The target was fatty acid-binding-like protein 5 from Spirurina.

Target sequence: MSELFVGEWDLEFSENFAEYLEDVGVNPFLRAIATSARPTICISIEDGKWTIKTKTAMRTLVLEFRLDEEFEDCTPDGRQMISIVRKIDDRRLEQRQQPKKKGQVASLITRYIDDEGHFVVELCALKQNGHTARRVHRKRLR

Starting binder sequence: EEEEEEEEEEEEEREGLGLDLFAIAQKLYEKYGPNAKNPEDIEELEKEFNSAGLTEEQKEALRKILERFAKILEEEKKRRQ

Co-folded model of the target and the binder:
Amino acid sequence: MSELFVGEWDLEFSENFAEYLEDVGVNPFLRAIATSARPTICISIEDGKWTIKTKTAMRTLVLEFRLDEEFEDCTPDGRQMISIVRKIDDRRLEQRQQPKKKGQVASLITRYIDDEGHFVVELCALKQNGHTARRVHRKRLR
Amino acid sequence: EEEEEEEEEEEEEREGLGLDLFAIAQKLYEKYGPNAKNPEDIEELEKEFNSAGLTEEQKEALRKILERFAKILEEEKKRRQ
Repeated sequence: MSELFVGEWDLEFSENFAEYLEDVGVNPFLRAIATSARPTICISIEDGKWTIKTKTAMRTLVLEFRLDEEFEDCTPDGRQMISIVRKIDDRRLEQRQQPKKKGQVASLITRYIDDEGHFVVELCALKQNGHTARRVHRKRLR
Repeated sequence: EEEEEEEEEEEEEREGLGLDLFAIAQKLYEKYGPNAKNPEDIEELEKEFNSAGLTEEQKEALRKILERFAKILEEEKKRRQ
């Protein structure tokens, strides 16, 4: 189950990512940076601790957590969040990301392995008429 | 221990004003970019990026970002009309 996620994953397809970023208040310059990136996502698990690294030409972002335990995280654009990641089923994780600052937009982030073996990240802005971005990654062989 | 001393030196070098491309781009944006509303307004930002002592690879990456930024500003300008 968790081994399905472990590995290196290259971005293959993205939709609505710019729209999602605008929904959650990312400024246009940071949106330009994020939408120009072609990340590799590296996932590892050691003693129940998940590490998800997003590697781009400009920087590497690191997310670390244990399932079912709240943790503080900071979005790439600097928003301070409290998150919890839960396992929904053998192939699907759900992160509820709640801003510490009143007025900022919360997100629901789903990470899963689809029927074709792709790693998919869905980011849903939790606001009226919010967009859901879907980013599909192919496993790097070797 | 010598290995510990090397780690401390590496941390200090990392904490210095080294080539953290994202931090450089963000600093320049905060200084020159927040008032940009039209594609033409990014010319000063582009000039500063080109003078920042970046490698050719870093300059190419920032150029692509500036092209995307200009497209975003143009789309937003059209929505204002």

Every structure and binding outcome here was computed, and none was measured.

## Design 1

We began with F22D, A25I and L45V. The binder's Phe22, in helix 1, lay against target Leu30, Ile33 and Arg59, while Ala25 touched target Phe29 and Leu45 grazed it. The modeled mutations appeared to impair binding. The pose shifted: Asp22 kept only Arg59, Ile25 moved to Ile33 and Met58, and Val45 had no lasting contact. Aspartate probably covered this greasy patch poorly.

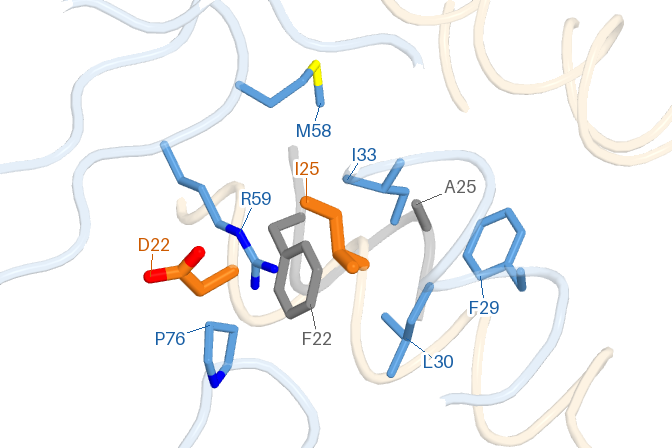
F22D and A25I near target Phe29, Leu30, Ile33, Met58 and Arg59, with old side chains gray, new ones orange and target residues blue. In every panel, a dashed line is a polar contact in that particular model; the text follows the consensus of the predictions, so the two can differ.

## Design 2

Next came F22E, K64I and F69Y. In helix 3, Lys64 brushed target Ser36, and Phe69 rested on target Pro28 and Phe29. Predicted affinity decreased relative to the starting binder. In a different pose, Ile64 and Tyr69 kept those partners, while Glu22 formed a salt bridge with target Arg59. Pairing charges apparently could not replace the ring's hydrophobic packing.

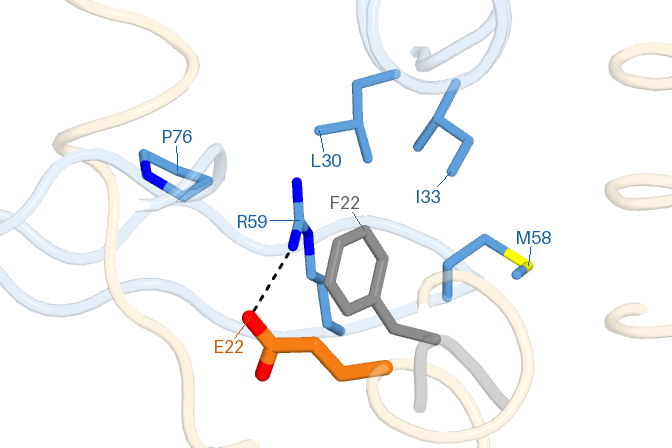
F22E near target Leu30, Ile33, Met58 and Arg59.

## Design 3

This design combined L21P, F22M and E76D. Binder Leu21 touched target Met58, and Glu76, in helix 3, paired with target Arg31 but lay near the like-charged target Glu22. The result was predicted to be a poorer binder. Pro21 lost its contact, Met22 touched Ile33 and Met58, and Asp76 retained both attraction and repulsion. Proline may also have disturbed helix 1.

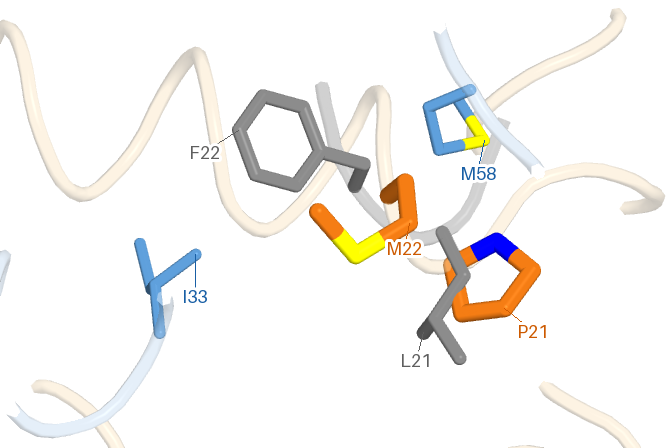
F22M and L21P near target Ile33 and Met58, with the old binder laid onto the new pose.

## Design 4

We then come to L21N, Q26M and A61E. Leu21 lay on target Met58, Gln26 skimmed target Phe29 and Leu30, and Ala61 had no stable partner. In the model, binding was enhanced, and all three were carried forward. Asn21 kept Met58, Met26 settled onto Phe29 and Leu30, and Glu61 reached target Ala57. Methionine's flexible, nonpolar chain plausibly suited that patch, though its contribution was not isolated.

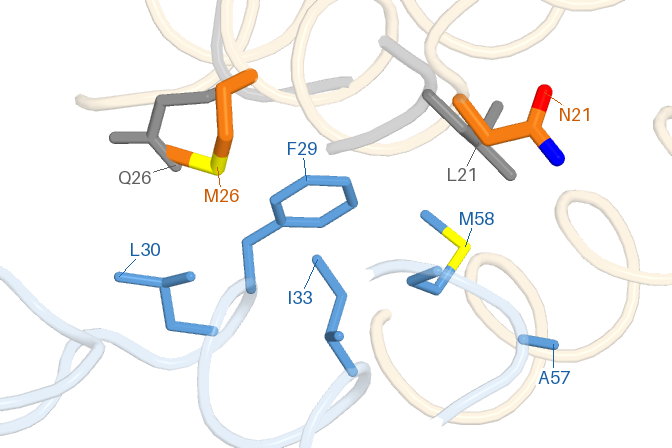
Q26M and L21N near target Phe29, Leu30, Ile33, Ala57 and Met58.

## Design 5

Here the mutations were E11I, N21L and K71E. Of the old residues, only Asn21 consistently touched the target, at Met58. Computed affinity increased over the best design so far, and all three were kept. The restored Leu21 also touched Met58, while Ile11 and Glu71 stayed out of contact. Leucine may have been the better match for a nonpolar methionine.

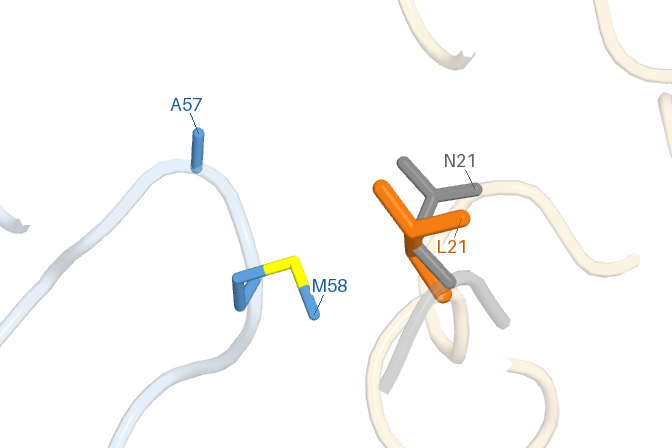
N21L near target Ala57 and Met58.

## Design 6

L21F, R68S and E76I followed. Alongside Leu21 and Glu76, these replaced binder Arg68, which lay on target Ala32 and hydrogen-bonded to Thr35. Against the best design so far, this was predicted to be a far poorer binder. No reliable pose emerged. Removing polar contacts from helix 3 may have contributed.

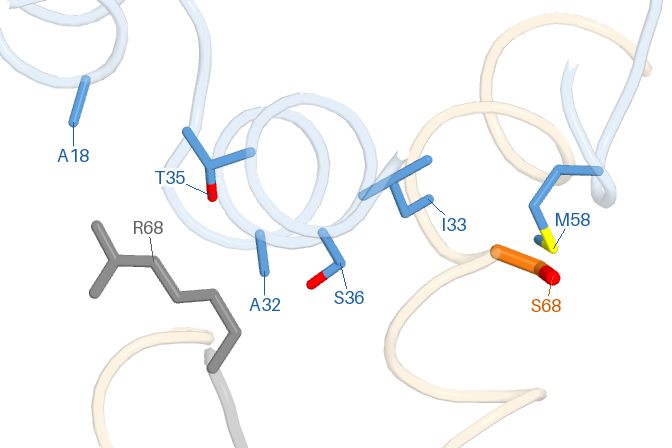
R68S near target Ala32, Thr35 and Ser36, with the variant laid onto the earlier pose.

## Design 7

This design paired D41E with E76L. Asp41, in helix 2, had no regular target contact, while Glu76 formed its salt bridge with target Arg31. Modeled binding was severely impaired, and the binder could not be placed with confidence. Leucine would remove both that bridge and the repulsion from target Glu22, so the cause was unclear.

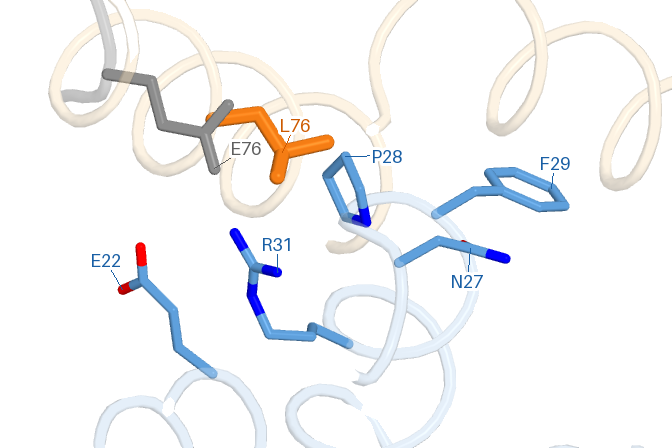
E76L near target Glu22, Pro28 and Arg31, with the variant laid onto the earlier pose.

## Design 8

L21M and R68A changed the residues facing target Met58 and target Ala32 and Thr35, respectively. Predicted affinity fell below that of the best design so far. Met21 and Ala68 preserved the packing, but the hydrogen bond to Thr35 disappeared. That loss was a likely cause, since alanine's side chain cannot hydrogen-bond.

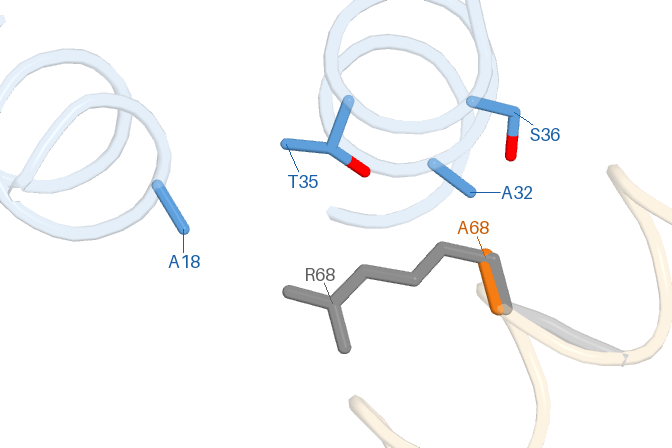
R68A near target Ala32, Thr35 and Ser36.

## Design 9

D20G and P34K altered binder loop residues with no persistent target contacts. The pair was predicted to make a better binder, and both were carried forward. Neither new residue engaged the target, so their contacts did not explain the gain.

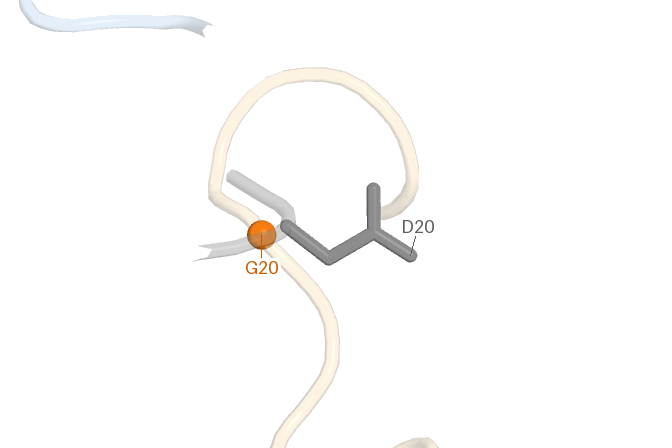
D20G, with no target residue close enough to be drawn.

## Design 10

Next were F22L, Y29N and L66M. Phe22 now covered target Leu30, Ile33, Met58 and Arg59, with a backbone hydrogen bond to Met58. Binder Tyr29 touched target Asn27 and Phe29, and Leu66 grazed the latter. The modeled mutations greatly weakened binding.

In a shifted pose, Leu22 kept only its packing on Met58 and Arg59. Asn29 hydrogen-bonded to target Asn27 and touched Phe29 and Leu30, but binder Ala25 and Met26 lost their contacts. Removing two aromatic rings probably unseated helix 1.

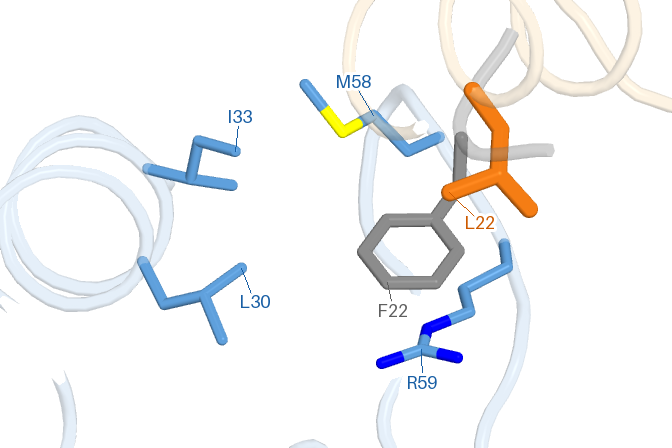
F22L near target Leu30, Ile33, Met58 and Arg59.

## Design 11

E3L accompanied E76L here. Glu3 sat in a loop without a steady partner, and Glu76 still paired with target Arg31. Computed affinity dropped sharply relative to the best design so far. With no trustworthy pose, the effect of losing the salt bridge could not be separated from that of the loop mutation.

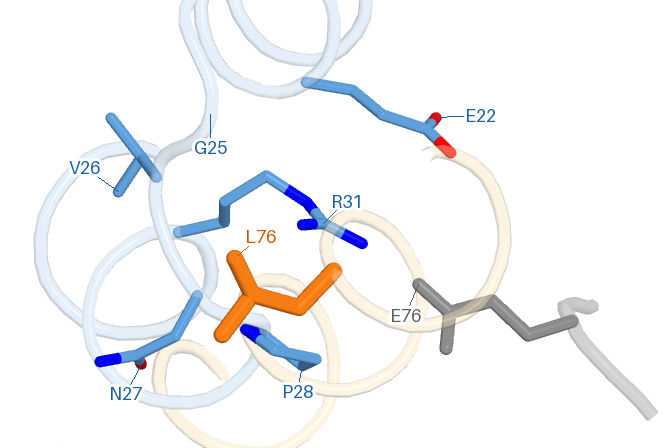
E76L near target Glu22, Pro28 and Arg31, with the variant laid onto the earlier pose.

## Design 12

This design carried A25K, F49L and R68H. Binder Ala25 and Phe49, from helices 1 and 2, both met target Phe29, while Arg68 held target Ala32 and Thr35. The prediction was a much poorer binder, with no dependable placement. A long, charged lysine and a lost aromatic ring may have spoiled the pocket around Phe29.

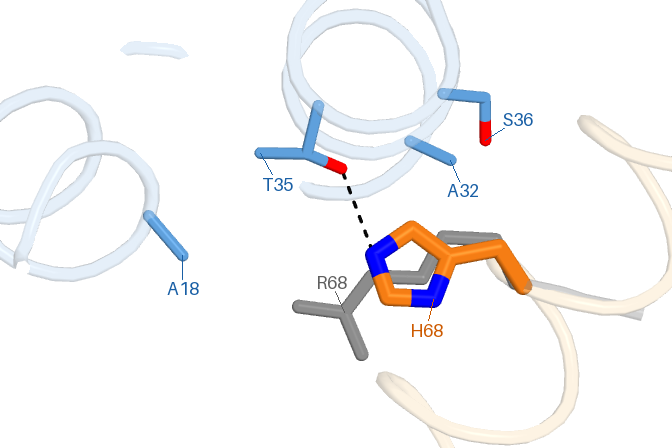
R68H near target Ala32, Thr35 and Ser36.

## Design 13

F22W, R68I and E76L replaced the ring on target Leu30 and Ile33, the hydrogen bond to target Thr35 and the salt bridge to target Arg31. In the model, binding suffered badly and the pose was uncertain. Tryptophan may have been too bulky, and isoleucine could not supply arginine's hydrogen bond.

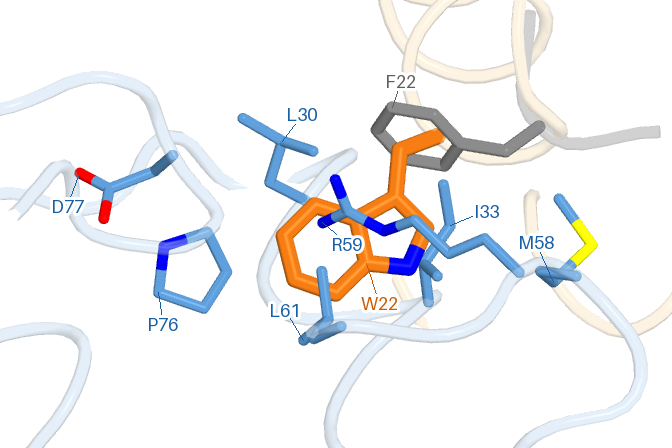
F22W near target Leu30, Ile33, Met58 and Arg59, with the variant laid onto the earlier pose.

## Design 14

Then came F22R, I72V and L73N. Phe22 occupied its hydrophobic patch, Ile72 lay against target Pro28, Arg31 and Ala32, and Leu73 brushed Pro28. Predicted affinity decreased steeply from the best design so far, and no convincing pose was found. Arg22 would have brought positive charge beside target Arg59, while valine offered less packing surface.

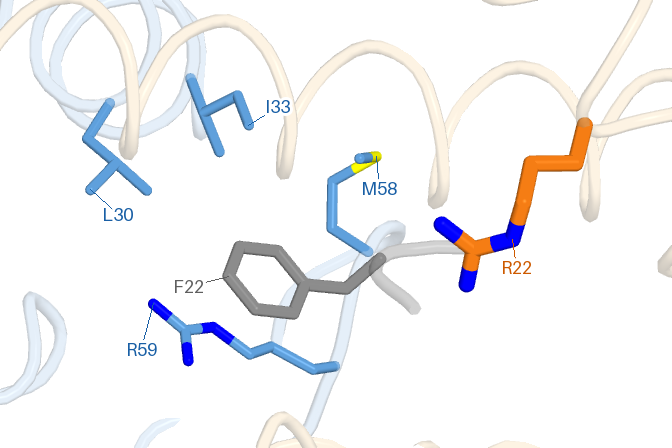
F22R near target Leu30, Ile33, Met58 and Arg59, with the variant laid onto the earlier pose.

## Design 15

The mutations here were E10R, I65V and E76L. Glu10 had no stable contact, Ile65 touched target Ala32, Ile33 and Met58, and Glu76 paired with target Arg31 near target Glu22. This was predicted to be a better binder, and all three were kept.

Val65 exchanged Met58 for target Phe29, Leu76 rested on target Pro28, and Arg10 remained out of contact. The smaller valine may have let helix 3 seat differently. E76L had also appeared in three much poorer designs, so its value probably depended on the accompanying mutations.

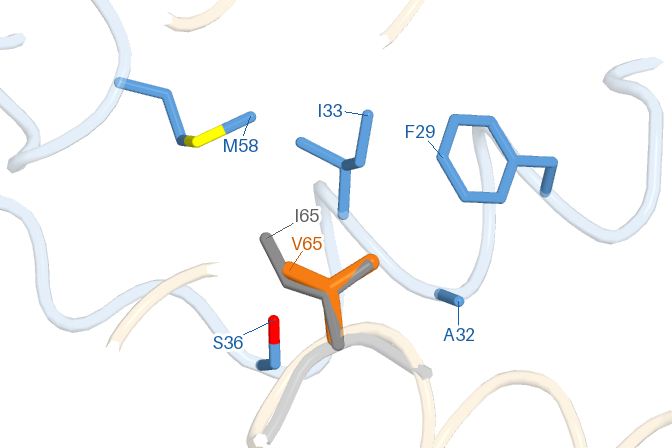
I65V near target Phe29, Ala32, Ile33 and Met58.

## Design 16

V65L, R68L and I72F all fell in helix 3. The old residues surrounded target Ala32, with Val65 also on target Phe29 and Ile33, Arg68 bonded to Thr35, and Ile72 on Pro28 and Arg31. Modeled binding was greatly impaired, with no credible pose. Larger side chains at 65 and 72 may have crowded the target helix, and Leu68 could not keep the hydrogen bond.

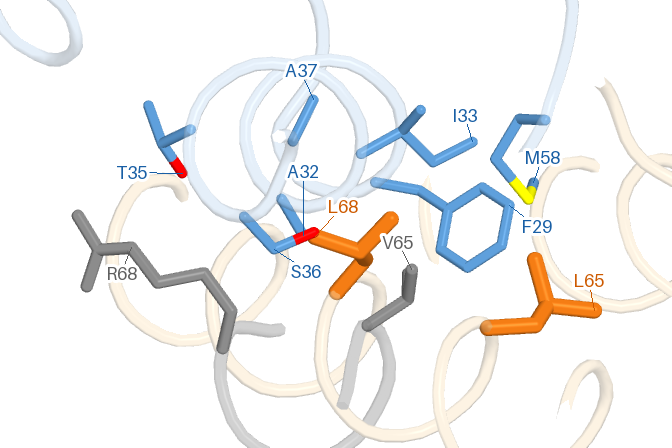
V65L and R68L near target Phe29, Ala32, Ile33 and Thr35, with the variant laid onto the earlier pose.

## Design 17

This design combined A25I, E61L and R79H. Binder Ala25 touched target Phe29, Glu61 touched target Ala57, and Arg79 formed a salt bridge with target Glu22. Computed affinity fell far below the best design so far, leaving the pose unresolved. Isoleucine may have crowded Phe29, and the shorter, mostly neutral histidine would be a weak partner for glutamate.

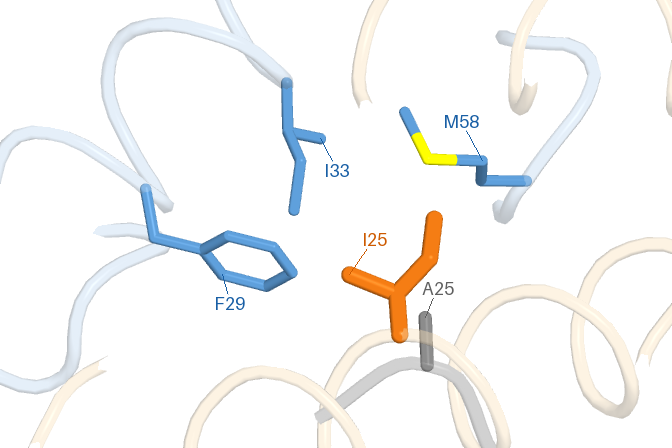
A25I near target Phe29, Ile33 and Met58.

## What the predictions favor

Design 15 was the best overall, predicted to bind far better than the start and with a confidently modeled interface. It carried E10R, E11I, D20G, Q26M, P34K, A61E, I65V, K71E and E76L.

Final binder sequence: EEEEEEEEERIEEREGLGLGLFAIAMKLYEKYGKNAKNPEDIEELEKEFNSAGLTEEQKEELRKVLERFAEILEELKKRRQ

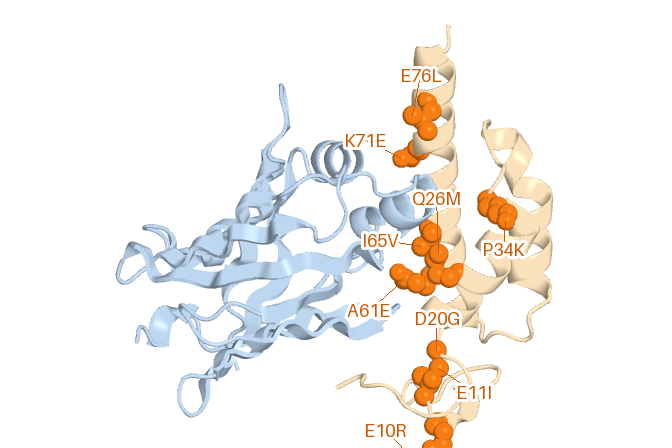
The whole final complex, with the target pale blue, the binder pale orange and side chains that differ from the start as orange spheres.

The predictions favored a mostly hydrophobic grip centered on target Phe29, enclosed by a small binder Ala25, nonpolar Met26 and Val65, and aromatic Tyr29, Phe49 and Phe69. Binder Phe22 covered target Leu30, Ile33, Met58 and Arg59, with Leu21 also on Met58 and Glu61 on Ala57. Ile72 and, in this setting, Leu76 covered target Pro28. Two long arginines supplied the polar contacts: Arg68 to target Thr35 and Arg79 to target Glu22.

Because mutations came in groups, these preferences remained inferences. Still, every design that replaced Phe22 or Arg68, or enlarged Ala25, was predicted to bind worse. The models favored keeping those residues, and avoiding extra bulk at 65 and 72 or charge against the target's hydrophobic patch.